The target was dATP pyrophosphohydrolase from Bacillales.

Target sequence: MSRIHHEVPIRCTGIAAVLLRRTDNDHKVLLLKRNSAVLRDTWCYIGGGIEEGEKAWEAALREIREETSITQVVLYNTNKFDQFYSAQADYIYVAPVFVGYVDDDQEVILNHEHSQYEWLTFNEAMDRVSLPGNDEVLAFIEKHFVRKAPSEWLRVSM

Starting minibinder sequence: GETKYEINGVKIVQKGNVLILEAKPEHEKELEDVLKELNSEDEVELIQMFQIQVLIKLDGGPYQKLVPFEEDDKARLKPVEISEEEYQEIIANN

The two are predicted to dock like this:
């Protein structure tokens, strides 16, 4: 006897990464301006797909390097996730969010995917992000990675 | 609003949740390049998040839209031919 219900599949095929740069008594967040046909000229943080054979945190470091040329990053897992339901394809997307601390001397060099970048206060970044839920992710990060010291057990060992 | 621009001869218009890609035959390769980029993981994610309908028209060719499908456990988009009536209805309903 077959079951009479449907389960919506969950896809965990991507990551997000939020970079923080220390300033005197605060941190600034990196946002990138999209240079793509989809949502062109909107502002977002780093994201991308996990490649075959990669762990999620390895993909986070690769996407950071590819999109910004930054290679010296202290990376933390956050236990926060980007997620949405796709009505067109009937799946739930879930992506882990990482926080990366970078020194103020590292230059951002963009690839072709983005046309501009800015280091913003959290208030500015939360107002600027265009995607639903990104502001809530940024608020979570400010609370747990800026207003308090991050939990060191979340640090990704490299 | 409506956003219009051009990449290497490919005309791109976004109107609400509809993204329209149009090109003349001499720019068919450039159109293929744009479509390949739309199939990257990041772009598919956003198309699905916002339920974006991607429409395609190469001059002298068929009216098409991108539809989701799954290949090797990855969310993908493929073009399918649609009627001119459906093409115009999608644009008009946005």
């Amino acid at each position: 006897m077959s079951r009479i219900h449907h389960e919506v599949p969950i896809r965990c095929t991507g990551i997000a990464a939020v970079l923080l740069r220390r300033t005197d008594n605060d941190h600034k967040v990196l946002l990138l301006k999209r240079n793509s046909a989809v949502l062109r000229d909107t502002w977002c943080y780093i994201g991308g797909g996990i490649e075959e054979g990669e762990k999620a945190w390895e993909a986070a470091l690769r996407e950071i390097r590819e999109e910004t040329s930054i290679t010296q990053v202290v990376l933390y897992n956050t236990n926060k996730f980007d997620q949405f339901y796709s009505a067109q394809a009937d799946y739930i997307y879930v992506a882990p969010v990482f926080v990366g601390y970078v020194d103020d001397d590292q230059e951002v060099i963009l690839n072709h995917e983005h046309s501009q970048y800015e280091w913003l206060t959290f208030n500015e970044a939360m107002d600027r992000v265009s995607l639903p839920g990104n502001d809530e992710v940024l608020a979570f990060i400010e609370k747990h990675f800026v207003r308090k010291a991050p939990s060191e057990w979340l640090r990704v060992s490299m | 609003g409506e956003t219009k621009y051009e990449i290497n001869g490919v005309k791109i218009v976004q109107k609400g949740n509809v993204l329209i890609l149009e090109a003349k035959p001499e720019h068919e390769k450039e159109l293929e390049d744009v479509l390949k980029e739309l199939n990257s993981e990041d772009e598919v994610e956003l198309i699905q998040m916002f339920q974006i309908q991607v429409l395609i028209k190469l001059d002298g060719g068929p009216y098409q839209k991108l539809v989701p499908f799954e290949e090797d456990d990855k969310a993908r988009l493929k073009p399918v031919e649609i009627s001119e009536e459906e093409y115009q209805e999608i644009i008009a309903n946005n």

Every structure described here, and every gain, loss or tie in binding, was computed rather than measured.

## Variant 1: E45Q

With E45Q in the binder's second helix, predicted binding rose. Glutamine kept the glutamate's packing against target F84 and Y93, but hydrogen-bonded to target Y91 instead of Y93, which now bonded to binder E41. A neutral amide probably suited this aromatic patch better than a charge. This variant became the incumbent, the best design so far and the basis for further mutations.

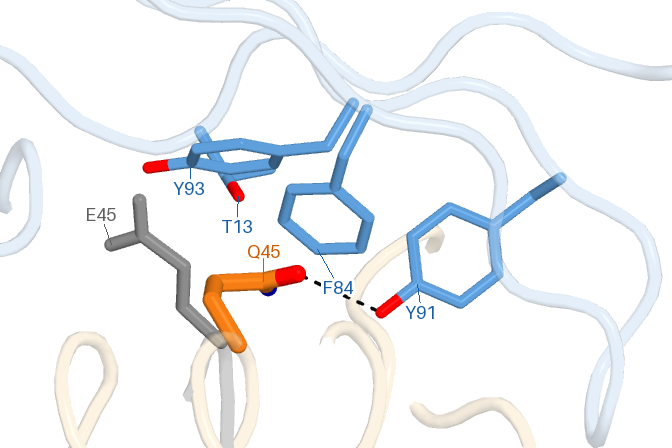
E45Q, with the old side chain gray, the new one orange, and target T13, F84, Y91 and Y93 blue. Only one of the repeated predictions is pictured each time, with dashes for its possible hydrogen bonds; the text goes by what most predictions agree on, which may be fewer bonds.

## Variant 2: Q48V and Q51P

Modelled affinity after Q48V and Q51P was about unchanged. Valine retained contact with target F84 but replaced glutamine's hydrogen bonds to target S86 and Q88 with a backbone bond to S86. Proline, in the following loop, lost the backbone bond to Q88. These losses had no evident cost, and the incumbent stayed.

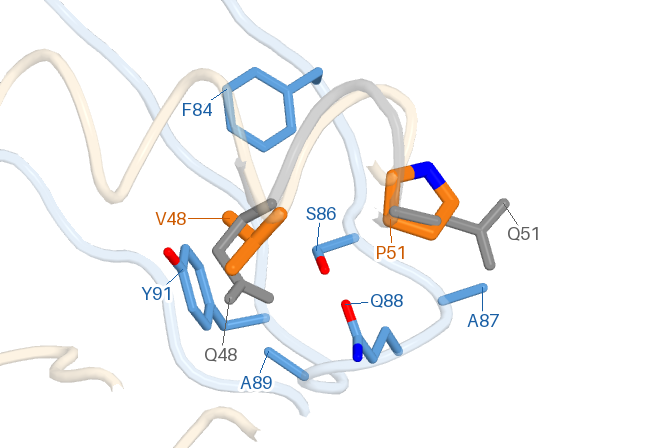
Q48V and Q51P with target F84, S86, Q88 and Y91.

## Variant 3: E37R and E41H

In the E37R and E41H variant, predicted recognition roughly equalled the incumbent's. Arginine reached target N35 and S36 from a previously unengaged position in the first helix. Histidine lost glutamate's hydrogen bond to target Y93 but still bonded to T13 and added backbone partners at T13 and G49, perhaps compensating.

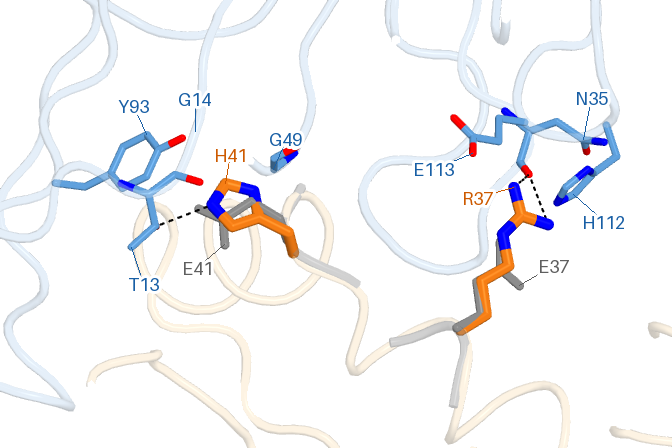
E37R and E41H with target T13, N35, G49 and Y93.

## Variant 4: Q45L and I47M

Together, Q45L and I47M pushed computed binding sharply downward. Leucine lay against target Y91 and Y93, without glutamine's hydrogen bond or its F84 contact, and binder E41 lost its bond to Y93. Methionine touched target V38 as isoleucine had. The disrupted polar network seemed the likelier cause, though neither mutation was tested alone.

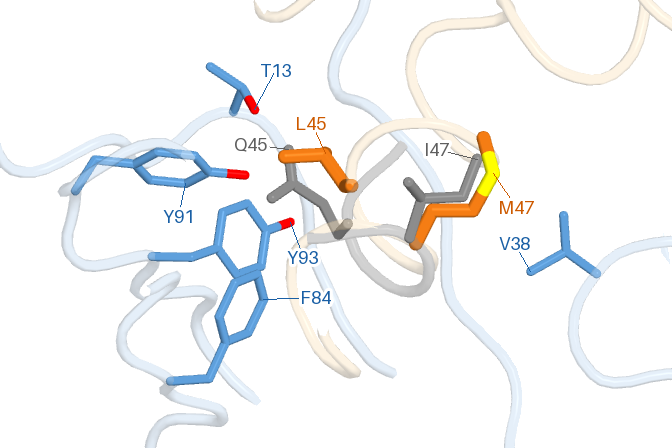
Q45L and I47M with target V38, F84, Y91 and Y93.

## Variant 5: E41L and Q48W

Introducing E41L and Q48W gave much looser predicted binding. Leucine could not replace glutamate's hydrogen bonds to target T13 and Y93 and only grazed the surface. Tryptophan rested on target A89 and Y91, giving up glutamine's F84 packing and side-chain bonds. Losing polar contacts at either site could have contributed.

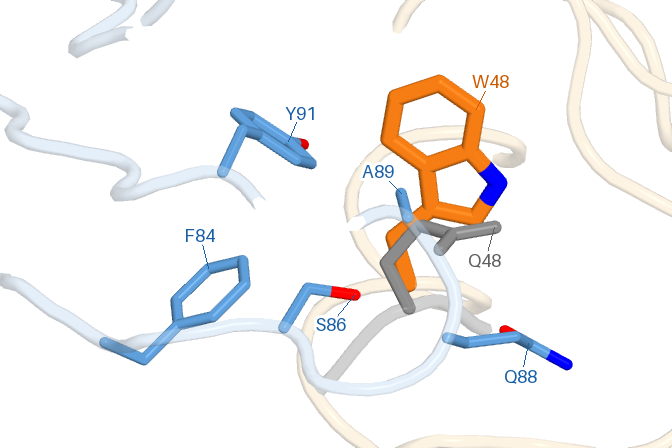
Q48W with target F84, S86, Q88, A89 and Y91.

## Variant 6: Q48L and M49Q

Q48L with M49Q was expected to leave binding about as it was. Leucine traded side-chain hydrogen bonds for packing against target Q88 and A89, while binder Q51 and I52 lost their backbone bonds to Q88. Glutamine at 49 met target F84, as methionine had. The tie could have concealed opposing effects.

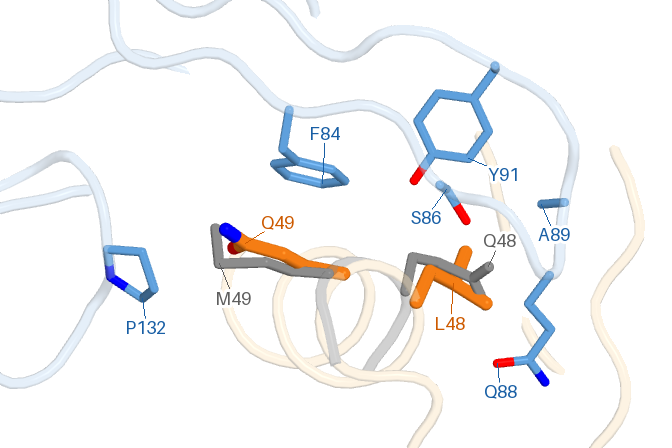
Q48L and M49Q with target F84, Q88, A89 and Y91.

## Variant 7: E37Y and I52T

When E37Y and I52T were tried, modelled binding dropped. Tyrosine merely brushed target S36 and E113, where glutamate had held no lasting contact, and threonine preserved isoleucine's backbone bond to target Q88. The contacts did not explain the decline.

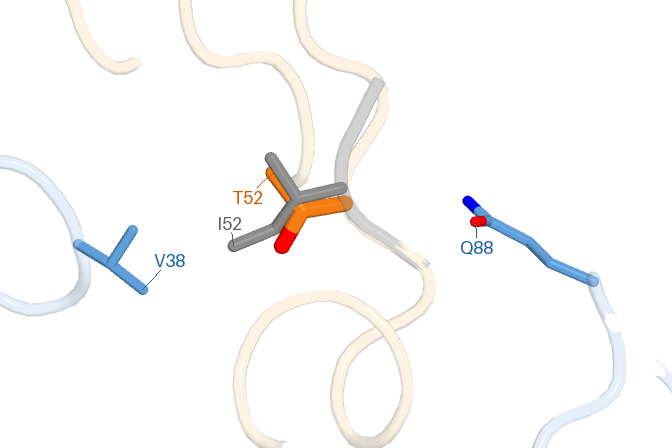
I52T with target V38 and Q88.

## Variant 8: E41R and Q53H

Predicted affinity after E41R and Q53H was greatly reduced. Arginine bonded to the backbone of target I50, abandoning glutamate's contacts with T13, G48, G49 and Y93. Binder position 53 remained at the fringe of target Q88, so the long, positive side chain at 41 was the stronger suspect.

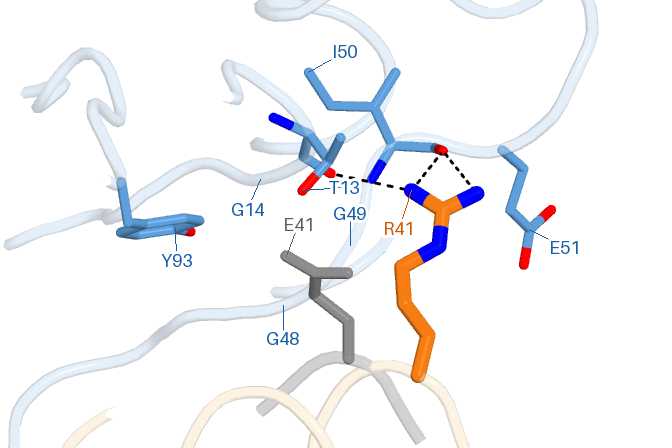
E41R with target T13, G48, G49, I50 and Y93.

## Variant 9: E41D and D42G

In the E41D and D42G variant, computed recognition was poorer than in the incumbent. Aspartate kept the charge at 41 but touched only target G49, apparently too short to bond with T13 and Y93. Glycine at 42 lost the bond to the target's G48 backbone and may also have loosened the helix.

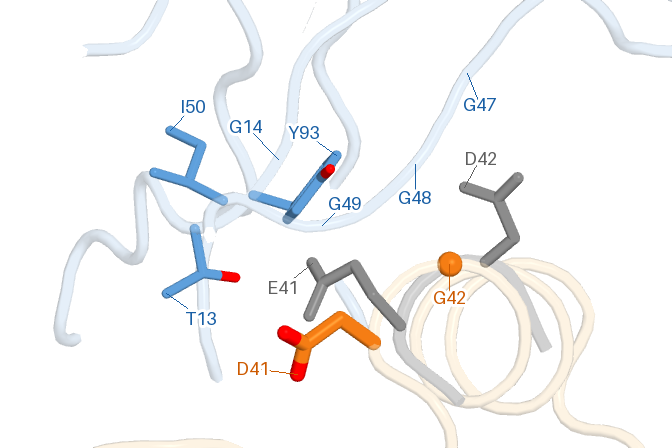
E41D and D42G with target T13, G48, G49 and Y93.

## Variant 10: D42E and M49V

D42E and M49V moved predicted binding downward. The longer acid exchanged a bond to the target's G48 backbone for a salt bridge with R34, yet stayed near the like charge of target E67. Valine kept methionine's contact with target F84 and added S86. Binder E41 and Q45 lost their bonds to the target's tyrosines, which may have outweighed the new ion pair.

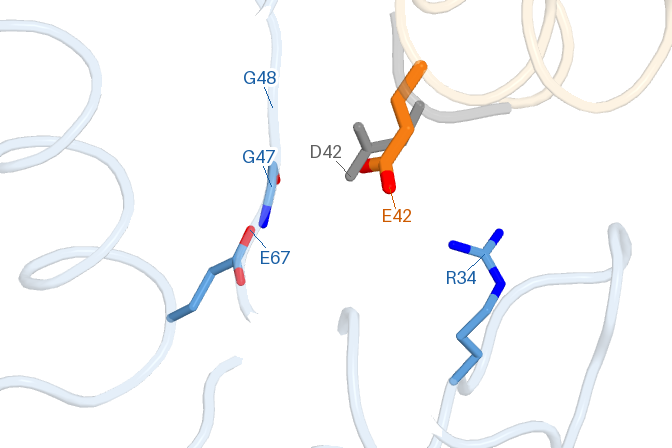
D42E with target R34, G47, G48 and E67.

## Variant 11: E37D and E41R

Introducing E37D and E41R produced far looser modelled binding. Neither acid at 37 engaged the target steadily. Arginine again left target T13 and Y93 for the I50 backbone, and binder L46 again lost contact with target L131. Two large losses with different companion mutations pointed to E41R.

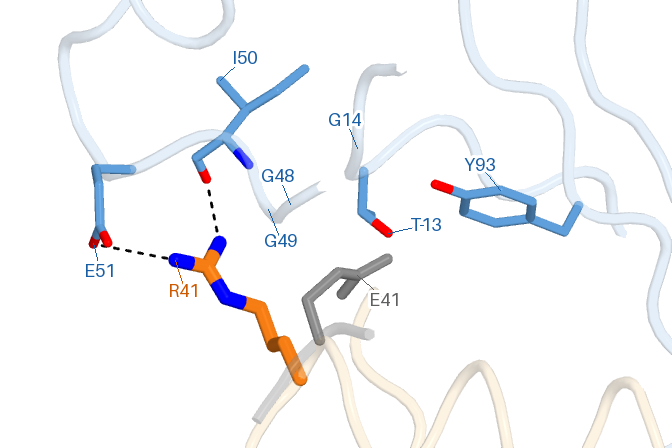
E41R with target T13, G49, I50 and Y93.

## Variant 12: Q48L

Q48L alone was expected to weaken binding. Leucine lay against target Q88, A89 and Y91 but lacked glutamine's F84 contact and side-chain bonds to S86 and Q88. The added packing apparently did not repay those losses. Comparison with variant 6 suggested that M49Q had offset this cost there.

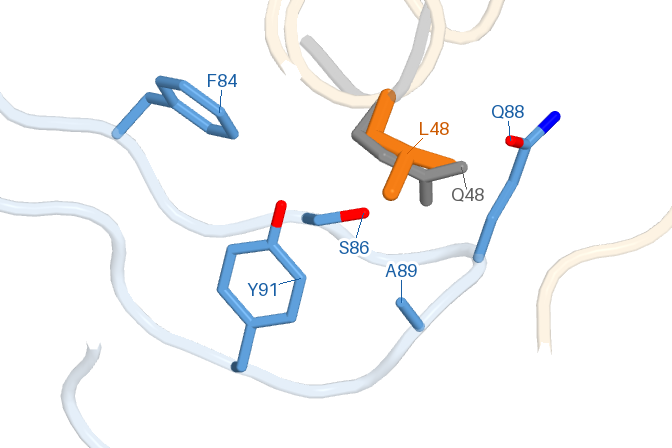
Q48L with target F84, S86, Q88, A89 and Y91.

## Variant 13: Y5F and M49Q

With Y5F and M49Q, predicted binding rose. In the binder's first strand, phenylalanine replaced tyrosine's hydrogen bond to the target's A37 backbone with packing on that residue, and kept contact with target R40. Position 49 still met target F84. Variants 6 and 12 suggested a benefit from M49Q, though its contacts did not show why. Both mutations entered the incumbent.

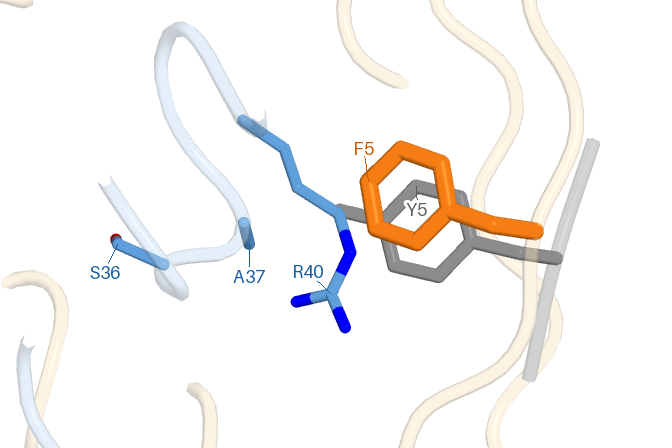
Y5F with target S36, A37 and R40.

## Variant 14: V34E and Q51G

Computed affinity after V34E and Q51G was essentially unchanged, and neither was kept. Binder position 34 only skimmed target A37 in either form. Glycine preserved the bond from position 51 to target Q88, a backbone interaction that needed no side chain.

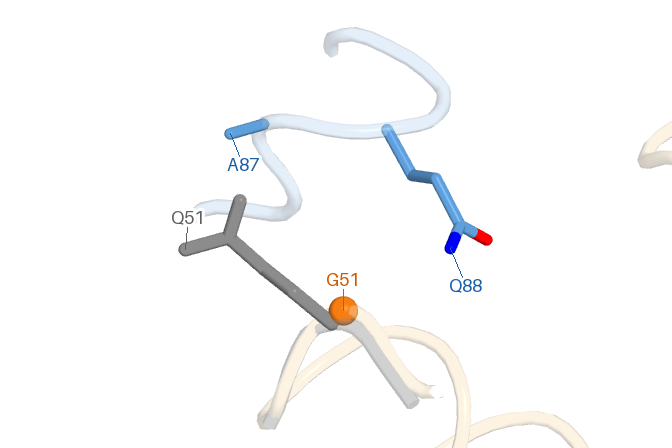
Q51G with target A87 and Q88.

## Variant 15: E43D and A75I

In the E43D and A75I variant, predicted recognition improved over the incumbent. Aspartate kept the salt bridge to target R34 and the hydrogen bond to S36, and added contact with V38. Isoleucine, in the sixth strand, extended alanine's packing on target Y91 to R11. A closer fit at either site could have explained the gain, and both mutations were carried forward.

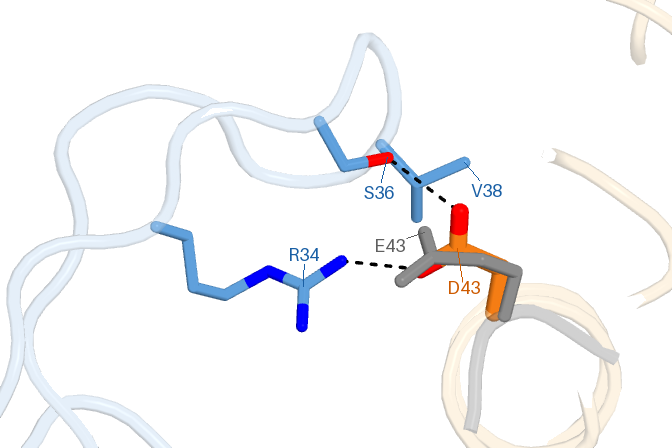
E43D with target R34, S36 and V38.

## Variant 16: D42S

D42S was expected to leave binding much the same, and the incumbent stood. Serine bonded to the target backbone at G47 instead of G48 and removed a negative charge near target E67. Reduced repulsion may have balanced the loss of aspartate's packing against G47.

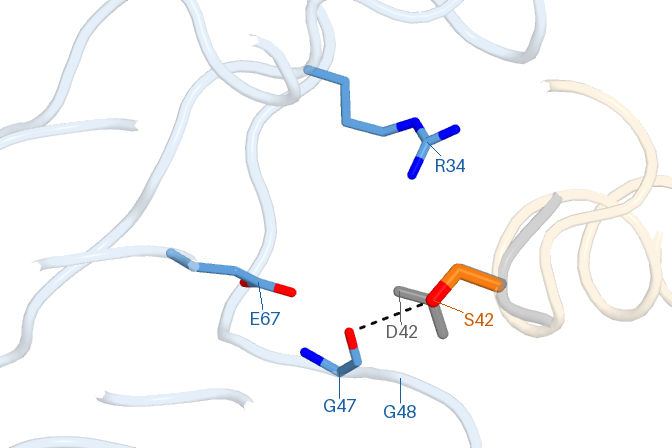
D42S with target R34, G47, G48 and E67.

## The final design and the target's preferences

Variant 15 ranked best overall, carrying Y5F, E43D, E45Q, M49Q and A75I. It was predicted to bind far better than the start, with a confidently modelled interface.

Final sequence: GETKFEINGVKIVQKGNVLILEAKPEHEKELEDVLKELNSEDDVQLIQQFQIQVLIKLDGGPYQKLVPFEEDDKIRLKPVEISEEEYQEIIANN

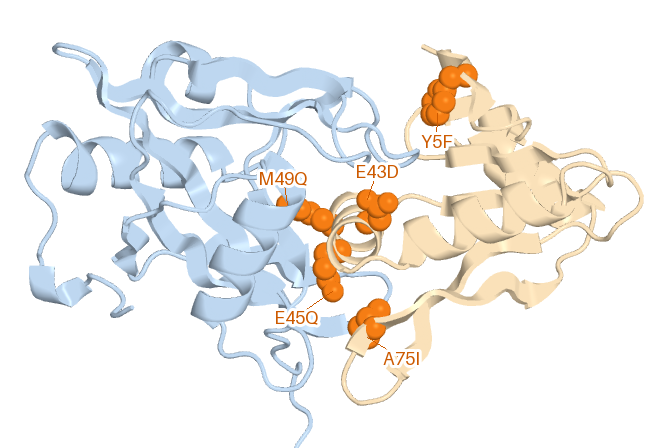
The final complex, with the target pale blue, the binder pale orange and side chains that differ from the start as orange spheres.

The predictions favored an interface carried by the binder's second helix, with polar side chains of suitable reach: glutamate at 41 for target T13 and Y93, an acid at 43 for target R34, and glutamines at 45, 48 and 49 around target F84. Histidine at 41 was tolerated alongside E37R, and position 42 accepted aspartate or serine, both short and able to bond to the target backbone.

Nonpolar contacts surrounded this network. Binder L46 and F50, never varied, covered target L39 and L131, while binder F5 met target A37 and R40, and binder I75 met target R11 and Y91.

The predictions disfavored leucine at 48 and, on the less direct evidence of paired mutations, arginine, leucine or aspartate at 41, glycine or glutamate at 42, leucine at 45 and tryptophan at 48. Each of these gave up a hydrogen bond that the favored side chain made to the target.